# Mutations at the interface of a minibinder with a Microbacterium DUF6325 family protein

The binder covers a largely nonpolar stretch of β-strands on the target, a DUF6325 family protein from Microbacterium, together with the flanking helices and their charged side chains. It is a 71-residue minibinder with an N-terminal loop and two helices. All structures and binding changes described here are computational predictions rather than experimental observations.

Target sequence: MKPFTLGPVELTIVAQETGRPSPGLLASLAAQVDTGAVRLLDFVVLEKSADDQVTVSEVDRVEFALAGLELSARGLAGYEDLSALAERMPLGTSAAVIAFEPVWSRTLDQQLAESGAVVIGAERIPAMVANAILELSAEI

Starting binder sequence: SFNGVTIEEIIREINKVIARLDRTIREIERELEELPPEKSRRRDELEIAKAFLEVIKARLLITRRMLRERL

Backbone model:
Amino acid sequence: MKPFTLGPVELTIVAQETGRPSPGLLASLAAQVDTGAVRLLDFVVLEKSADDQVTVSEVDRVEFALAGLELSARGLAGYEDLSALAERMPLGTSAAVIAFEPVWSRTLDQQLAESGAVVIGAERIPAMVANAILELSAEI
Amino acid sequence: SFNGVTIEEIIREINKVIARLDRTIREIERELEELPPEKSRRRDELEIAKAFLEVIKARLLITRRMLRERL
């Protein structure tokens, strides 16, 4: 039997006070990856300044590796989608979009909330849908 | 066909996700209408959550259109 390239994908958005992920958030993600509960696919920081300047930033992969994290690939949202999201954000706000592949029943939302992260949204994308998006997007 | 799954099956799953997104967006909109003006942090969080779901929905609509073109 030939499996999907990805299992289900969960997209989570976490509110941030600054444009940098907190050490607590990184530690919580690393703990979840280490237990095998999730596979981290992508992590993107979005900012909209008080001056209406929009920034979409990928995290430093070396910094993530030192925290015990590795990004497998970009998730379902491309730069265009992430830019559209950032443009819709209120002025002076920051958020992180996290794409992960859950392995089991326990939700990342519960674990992140226990670490003090403010999870403000999540959406689970079924495996067959996630793989279709990925395949159709591969040309860009 | 995508890894043994038909285009029609994928479209049905997309429609289920869109329906769920629409319900959640409506819930957020109702909460925004009821939120006192002084709750600016919660208002910001809800607006970000709404925008997040709307962008996911937009991507799903594009994906569904591309799949339908292949039928």

Each variant is made from, and compared with, the current lead, which is initially the starting binder. All mutations are in the binder.

## Variant 1: alanine in place of Val5, phenylalanine in place of Glu45

Introducing Ala5 and Phe45 probably impairs modelled binding. Ala5, in the loop, keeps valine's contact with target Met128 but no longer reaches target Phe4. In helix 2, Glu45 lies against target Ile120, and the phenylalanine extends to Ala15 and Val118 as well. The broader nonpolar contact brings no net benefit in this pairing, and the starting binder remains the current lead.

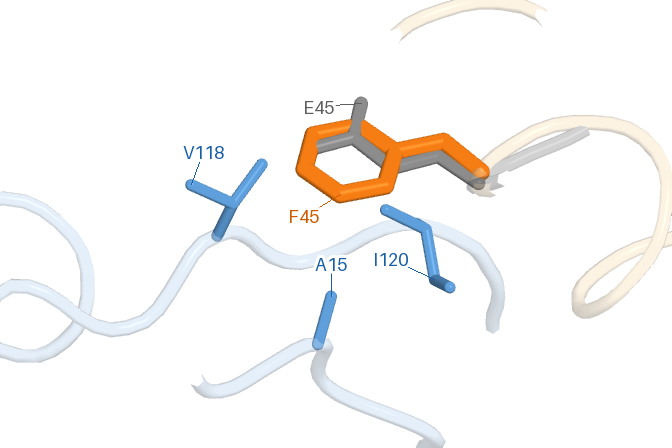
Phenylalanine (orange) in place of Glu45 (gray), with target Ala15, Val118 and Ile120 (blue). Dashes in these pictures mark polar contacts in a single prediction; the text follows the consensus of the predictions, so the two can differ.

## Variant 2: asparagine in place of Glu9, leucine in place of Asp44

Placing Asn9 and Leu44 in the binder is expected to lower affinity. Glu9, in helix 1, only grazes target Met128, while Asp44, in helix 2, rests on target Pro90 and Thr93. The variant cannot be placed reliably on the target, so no new contacts explain the loss. Neither mutation is kept.

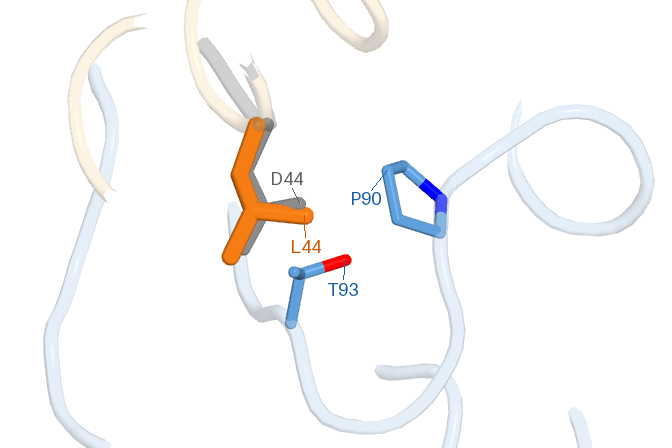
Leucine in place of Asp44, with target Pro90 and Thr93.

## Variant 3: alanine in place of Val5, asparagine in place of Asp44, tyrosine in place of Leu53, glycine in place of Ala58

Once Ala5, Asn44, Tyr53 and Gly58 are in the sequence, predicted affinity is higher. Whereas Leu53 hardly reaches target Glu123, Tyr53 lies against the target strand at Gly121 and Ala122 and hydrogen-bonds to the Ala122 backbone. Such small residues can leave the backbone accessible to a flat ring with a polar tip, making tyrosine a plausible, though unisolated, source of the gain.

Asn44 preserves the contacts with target Pro90 and Thr93, Ala5 again gives up target Phe4, and position 58 stays off the interface. Binder Phe2 also gains contact with target Leu136. All four mutations enter the current lead.

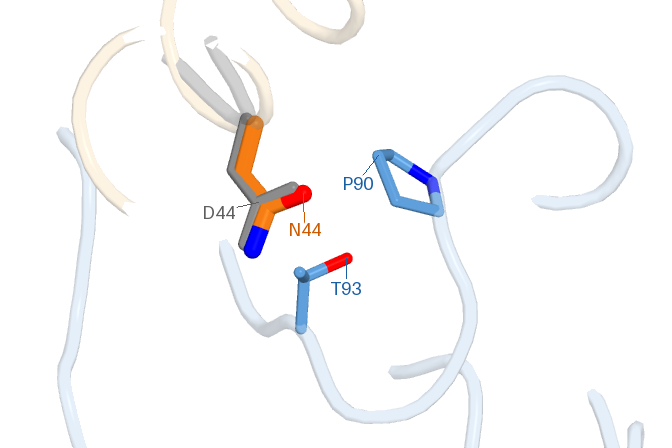
Asparagine in place of Asp44, with target Pro90 and Thr93.

## Variant 4: alanine in place of Phe2, glutamate in place of Leu21

With Ala2 and Glu21, computed target engagement is reduced relative to the current lead. The Phe2 ring lies on target Glu135 and Leu136, whereas alanine touches target Phe4 instead. In helix 1, Glu21 retains leucine's contact with target Glu123 but brings like charges together. Lost packing and repulsion may both contribute, and the pair is discarded.

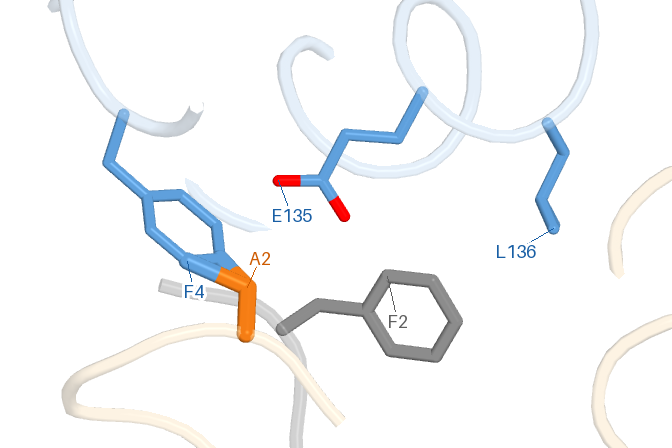
Alanine in place of Phe2, with target Phe4, Glu135 and Leu136.

## Variant 5: phenylalanine in place of Ile48, glutamine in place of Ala51, methionine in place of Thr63, tryptophan in place of Arg70

Compared with the current lead, the binder carrying Phe48, Gln51, Met63 and Trp70 shows a large loss of predicted affinity. In the lead, Ile48 nestles among target Ile13, Met89, Pro90, Thr93 and Ile120. Ala51 meets target Arg88, Thr63 meets target Ile133, and Arg70 forms a salt bridge with target Glu139. No dependable complex emerges for the variant, so crowding along helix 2 is only a conjecture. The lead stands.

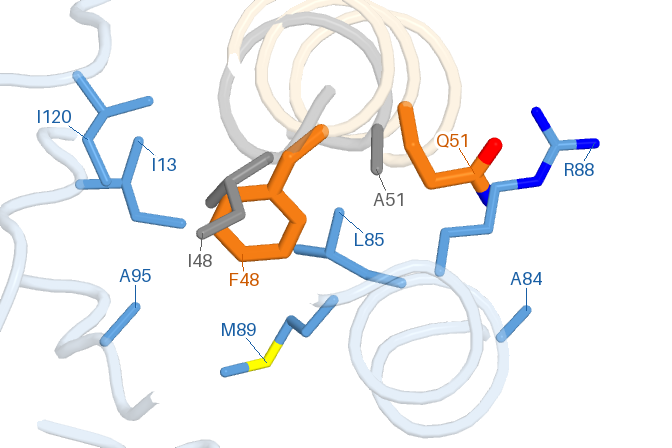
Phenylalanine in place of Ile48 and glutamine in place of Ala51, with target Ile13, Leu85, Arg88, Met89 and Ile120.

## Variant 6: alanine in place of Leu21 and of Glu69

Introducing Ala21 and Ala69 probably improves modelled binding. Shortening residue 21 leaves it only faintly in touch with target Glu123, and residue 69 has no persistent target contact in either form. The contacts do not explain the gain, although alanine's preference for helices could help. Both mutations are carried forward.

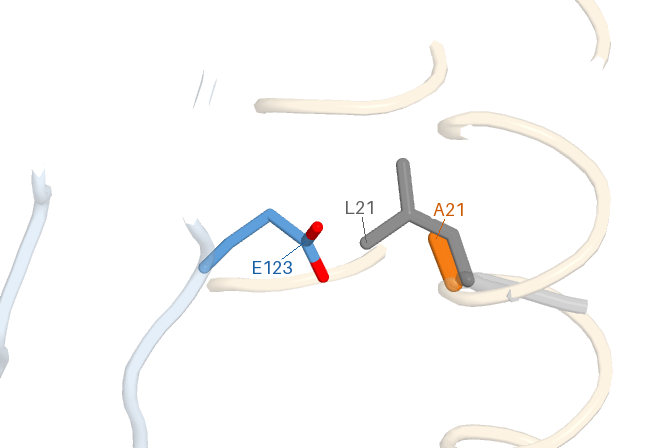
Alanine in place of Leu21, with target Glu123.

## Variant 7: tryptophan in place of Glu13, tyrosine in place of Ala51, glutamine in place of Glu54, isoleucine in place of Met66

Together, Trp13, Tyr51, Gln54 and Ile66 are expected to lower affinity sharply. In the current lead, Glu13 contacts target Met128, Met66 contacts target Leu136, and Ala51 sits against target Arg88, which Glu54 brushes. The added rings may be hard to accommodate, but the variant's position on the target is too uncertain to tell. None of the mutations is retained.

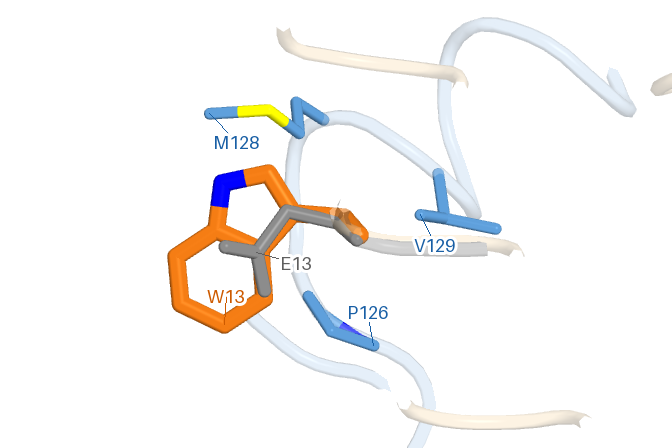
Tryptophan in place of Glu13, with the variant superimposed on the earlier design's pose beside target Pro126, Met128 and Val129.

## Variant 8: leucine in place of Ile14, valine in place of Glu45

Once Leu14 and Val45 are present, predicted affinity is much lower. Residue 14 still meets target Val129 and residue 45 still meets target Ile120, so the contacts leave the drop unexplained. Both nonpolar replacements of Glu45 so far occur in poorer variants, hinting that glutamate suits this site, but neither is tested alone. The current lead is unchanged.

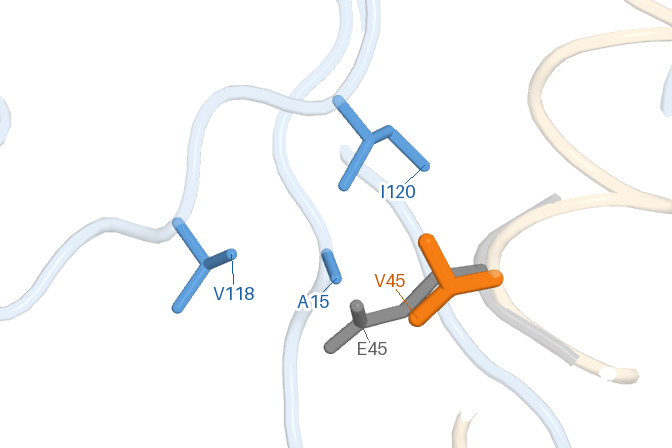
Valine in place of Glu45, with target Ala15, Val118 and Ile120.

## Variant 9: glutamine in place of Asn3, lysine in place of Arg20, tyrosine in place of Thr63, glycine in place of Leu67

With Gln3, Lys20, Tyr63 and Gly67, computed engagement is greatly reduced. Gln3 gains a hydrogen bond to target Asn131, and Tyr63 reaches target Leu136 as well as Ile133. Lys20, however, keeps arginine's salt bridge to target Glu123 without its hydrogen bond to the target Arg124 backbone. Gly67 gives up target Leu136 and may loosen helix 2.

Elsewhere, binder Ile10 loses target Val129, and binder Arg59 loses target Ile133. These losses appear to outweigh the additions, and the variant is set aside.

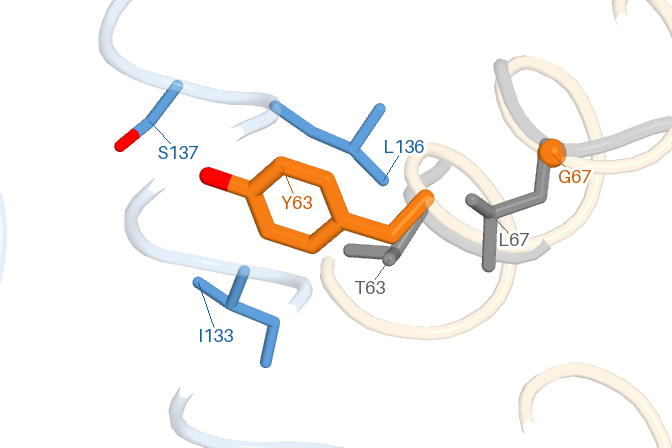
Tyrosine in place of Thr63 and glycine in place of Leu67, with target Ile133, Leu136 and Ser137.

## Variant 10: threonine in place of Val17, tyrosine in place of Phe52 and of Arg70, isoleucine in place of Arg59

Against the current lead, the binder carrying Thr17, Tyr52, Ile59 and Tyr70 shows a steep loss of predicted affinity. In the lead, Val17 touches target Glu123 and Pro126, and Phe52 occupies a site lined by target Leu11, Thr12, Ile13, Leu85, Gly121 and Ala122. Arg59 and Arg70 pair with target Asp81 and Glu139, respectively. Adding hydroxyls at packed positions and removing these charges could both be costly, but no trustworthy binding geometry is available to check this. The variant is dropped.

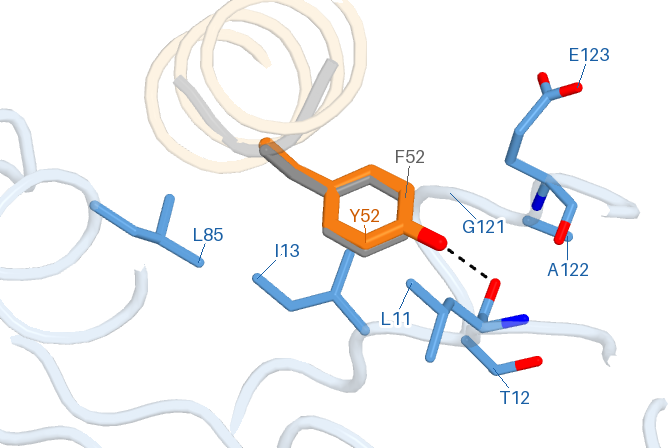
Tyrosine in place of Phe52, with target Leu11 to Ile13, Leu85 and Gly121 to Glu123.

## Variant 11: isoleucine in place of Ala21, leucine in place of Glu47, glycine in place of Ala69, tyrosine in place of Arg70

Introducing Ile21, Leu47, Gly69 and Tyr70 probably makes little difference to modelled binding. Ile21 restores packing against target Glu123, while binder Ile56 loses it. Leu47 stays on target Pro90, Gly69 has no lasting target contact, and Tyr70 trades the salt bridge with target Glu139 for contact with target Leu136. The effects may be small or may cancel, and the current lead is retained.

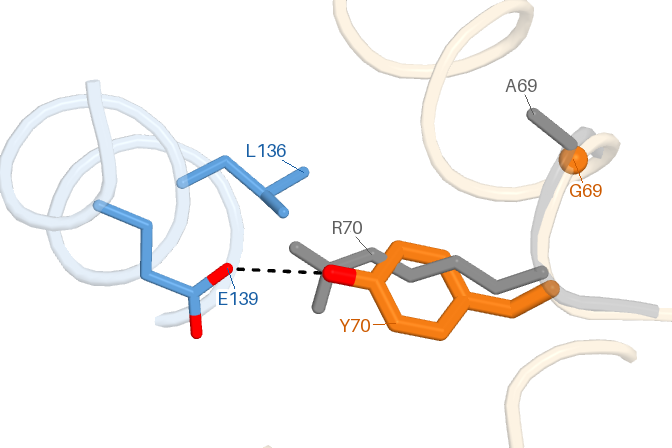
Tyrosine in place of Arg70 and glycine in place of Ala69, with target Leu136 and Glu139.

## Variant 12: phenylalanine in place of Asn3, serine in place of Gly4

Placing Phe3 and Ser4 in the binder is expected to lower affinity. Asn3 has a marginal contact with target Asn131, and neither new residue engages the target consistently. The neighbouring binder Phe2 loses target Leu136, suggesting a change in loop shape, perhaps because serine is less flexible than glycine. Neither mutation is adopted.

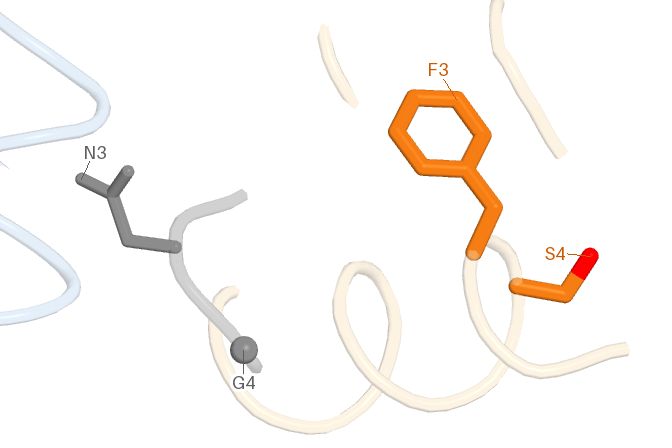
Phenylalanine in place of Asn3 and serine in place of Gly4, with the old binder overlaid on the new pose and no target residue near enough to draw.

## Variant 13: histidine in place of Phe2, tryptophan in place of Ala51

Once His2 and Trp51 are in the sequence, predicted affinity is far lower. Histidine fails to maintain phenylalanine's contacts with target Glu135 and Leu136. Trp51 still meets target Arg88, but binder Val55 and Arg59 lose their packing against target Ala84 and Asp81, respectively. The bulky ring may prop helix 2 away from this target helix. The current lead stays.

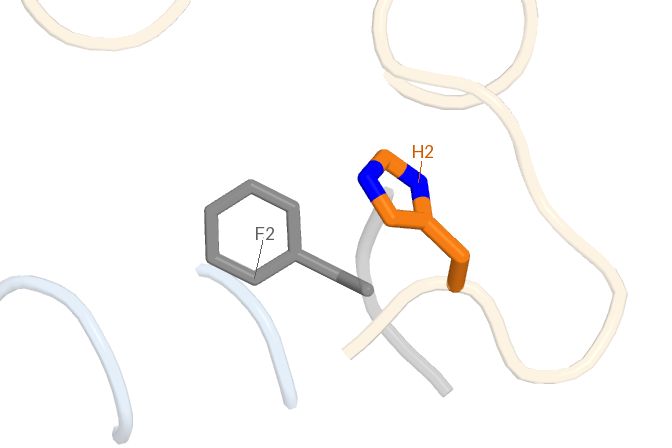
Histidine in place of Phe2, with the old binder overlaid on the new pose and no target residue within drawing range.

## Variant 14: methionine in place of Glu13, tyrosine in place of Ala51

With Met13 and Tyr51, computed engagement is strongly reduced. Met13 extends beyond target Met128 to Pro126 and Val129. Binder Glu9 gains contact with Met128 as binder Ala5 loses it, and the binder Ser1 backbone hydrogen-bonds to target Glu135.

Tyr51 remains against target Arg88, but binder Val55 and Arg59 lose the same packing as with Trp51. This recurrence alongside a different partner mutation points to bulk at position 51 as the likely problem. The pair is not kept.

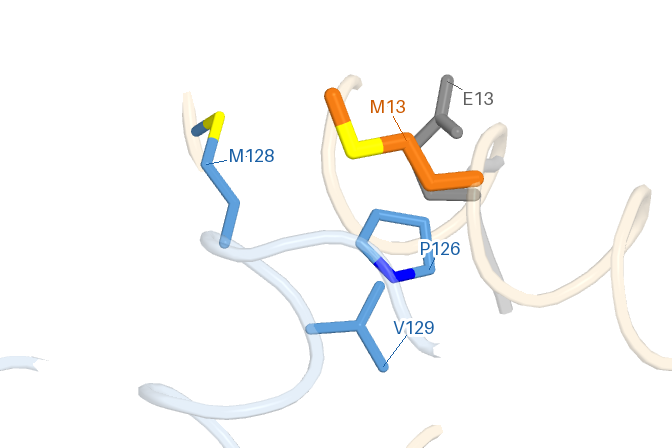
Methionine in place of Glu13, with target Pro126, Met128 and Val129.

## Variant 15: proline in place of Glu8, isoleucine in place of Glu47

Compared with the current lead, the binder carrying Pro8 and Ile47 shows a gain in predicted affinity. Residue 47 contacts target Pro90 before and after, and isoleucine may better match that nonpolar ring. Residue 8 stays off the interface near the start of helix 1, where proline is often tolerated and can restrain the backbone. The two contributions cannot be separated, and both mutations join the lead.

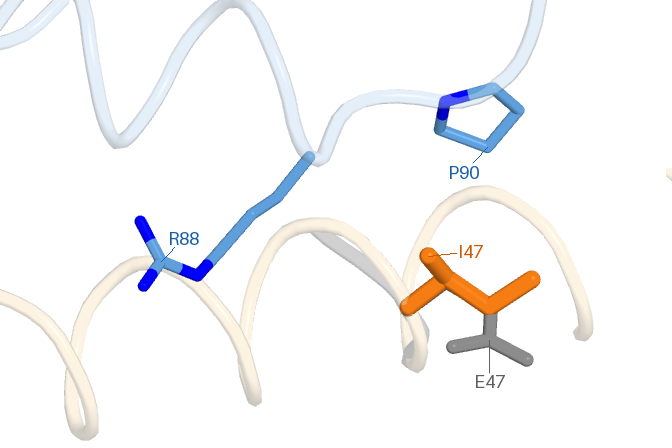
Isoleucine in place of Glu47, with target Arg88 and Pro90.

## Variant 16: leucine in place of Phe2, glutamine in place of Arg20, tyrosine in place of Phe52, valine in place of Leu60

With Leu2, Gln20, Tyr52 and Val60, predicted affinity goes down steeply. Leu2 loses target Leu136 and only skims Ala132 and Glu135. Gln20 forfeits the salt bridge to target Glu123 and the hydrogen bond to the target Arg124 backbone. Tyr52 keeps most of phenylalanine's packing and hydrogen-bonds to the backbones of target Leu11 and Glu123, while residue 60 remains peripheral.

Binder Ile10 and Val17 also lose target Val129 and Glu123, respectively. The new hydrogen bonds apparently cannot offset the losses along the loop and helix 1, and the variant is discarded.

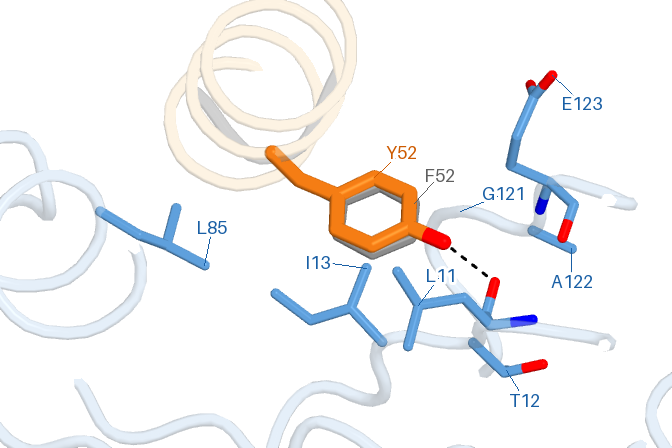
Tyrosine in place of Phe52, with target Leu11 to Ile13, Leu85 and Gly121 to Glu123.

## The final design and what the target favors

Variant 15 is the best design overall, with far better predicted binding than the starting binder and a confidently modelled interface. It differs from the start by Ala5, Pro8, Ala21, Asn44, Ile47, Tyr53, Gly58 and Ala69.

Final binder sequence: SFNGATIPEIIREINKVIARADRTIREIERELEELPPEKSRRRNELIIAKAFYEVIKGRLLITRRMLRARL

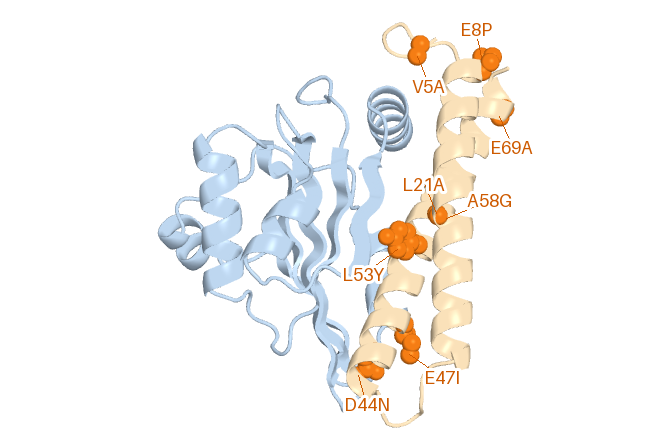
The final complex, with the target pale blue, the binder pale orange and side chains that differ from the start as orange spheres.

The predictions favor a nonpolar core on binder helix 2, with Ile48, Phe52, Val55 and Ile56 covering the region around target Leu11, Ile13, Leu85 and Ile120. Beside it, they favor a small residue at binder position 51, tyrosine at 53 to reach the strand backbone, and asparagine at 44 and isoleucine at 47 against target Pro90. The target's C-terminal helix is covered by the binder's aromatic Phe2 and nonpolar Ile10, Ile14, Met66 and Leu67.

Around this core, binder Arg20, Arg41, Glu54 and Arg59 pair with target Glu123, Glu17, Arg88 and Asp81, respectively. Arg20 adds a backbone hydrogen bond that neither lysine nor glutamine reproduces, whereas the salt bridge of binder Arg70 appears replaceable.

The predictions disfavor bulk at binder position 51, replacing Phe2 or altering the loop beside it, an acidic residue at 21, nonpolar residues at 45 and glycine at 67. Because every variant combines mutations, these preferences remain inferences. Overall, the predictions favor new contacts that leave the core packing intact.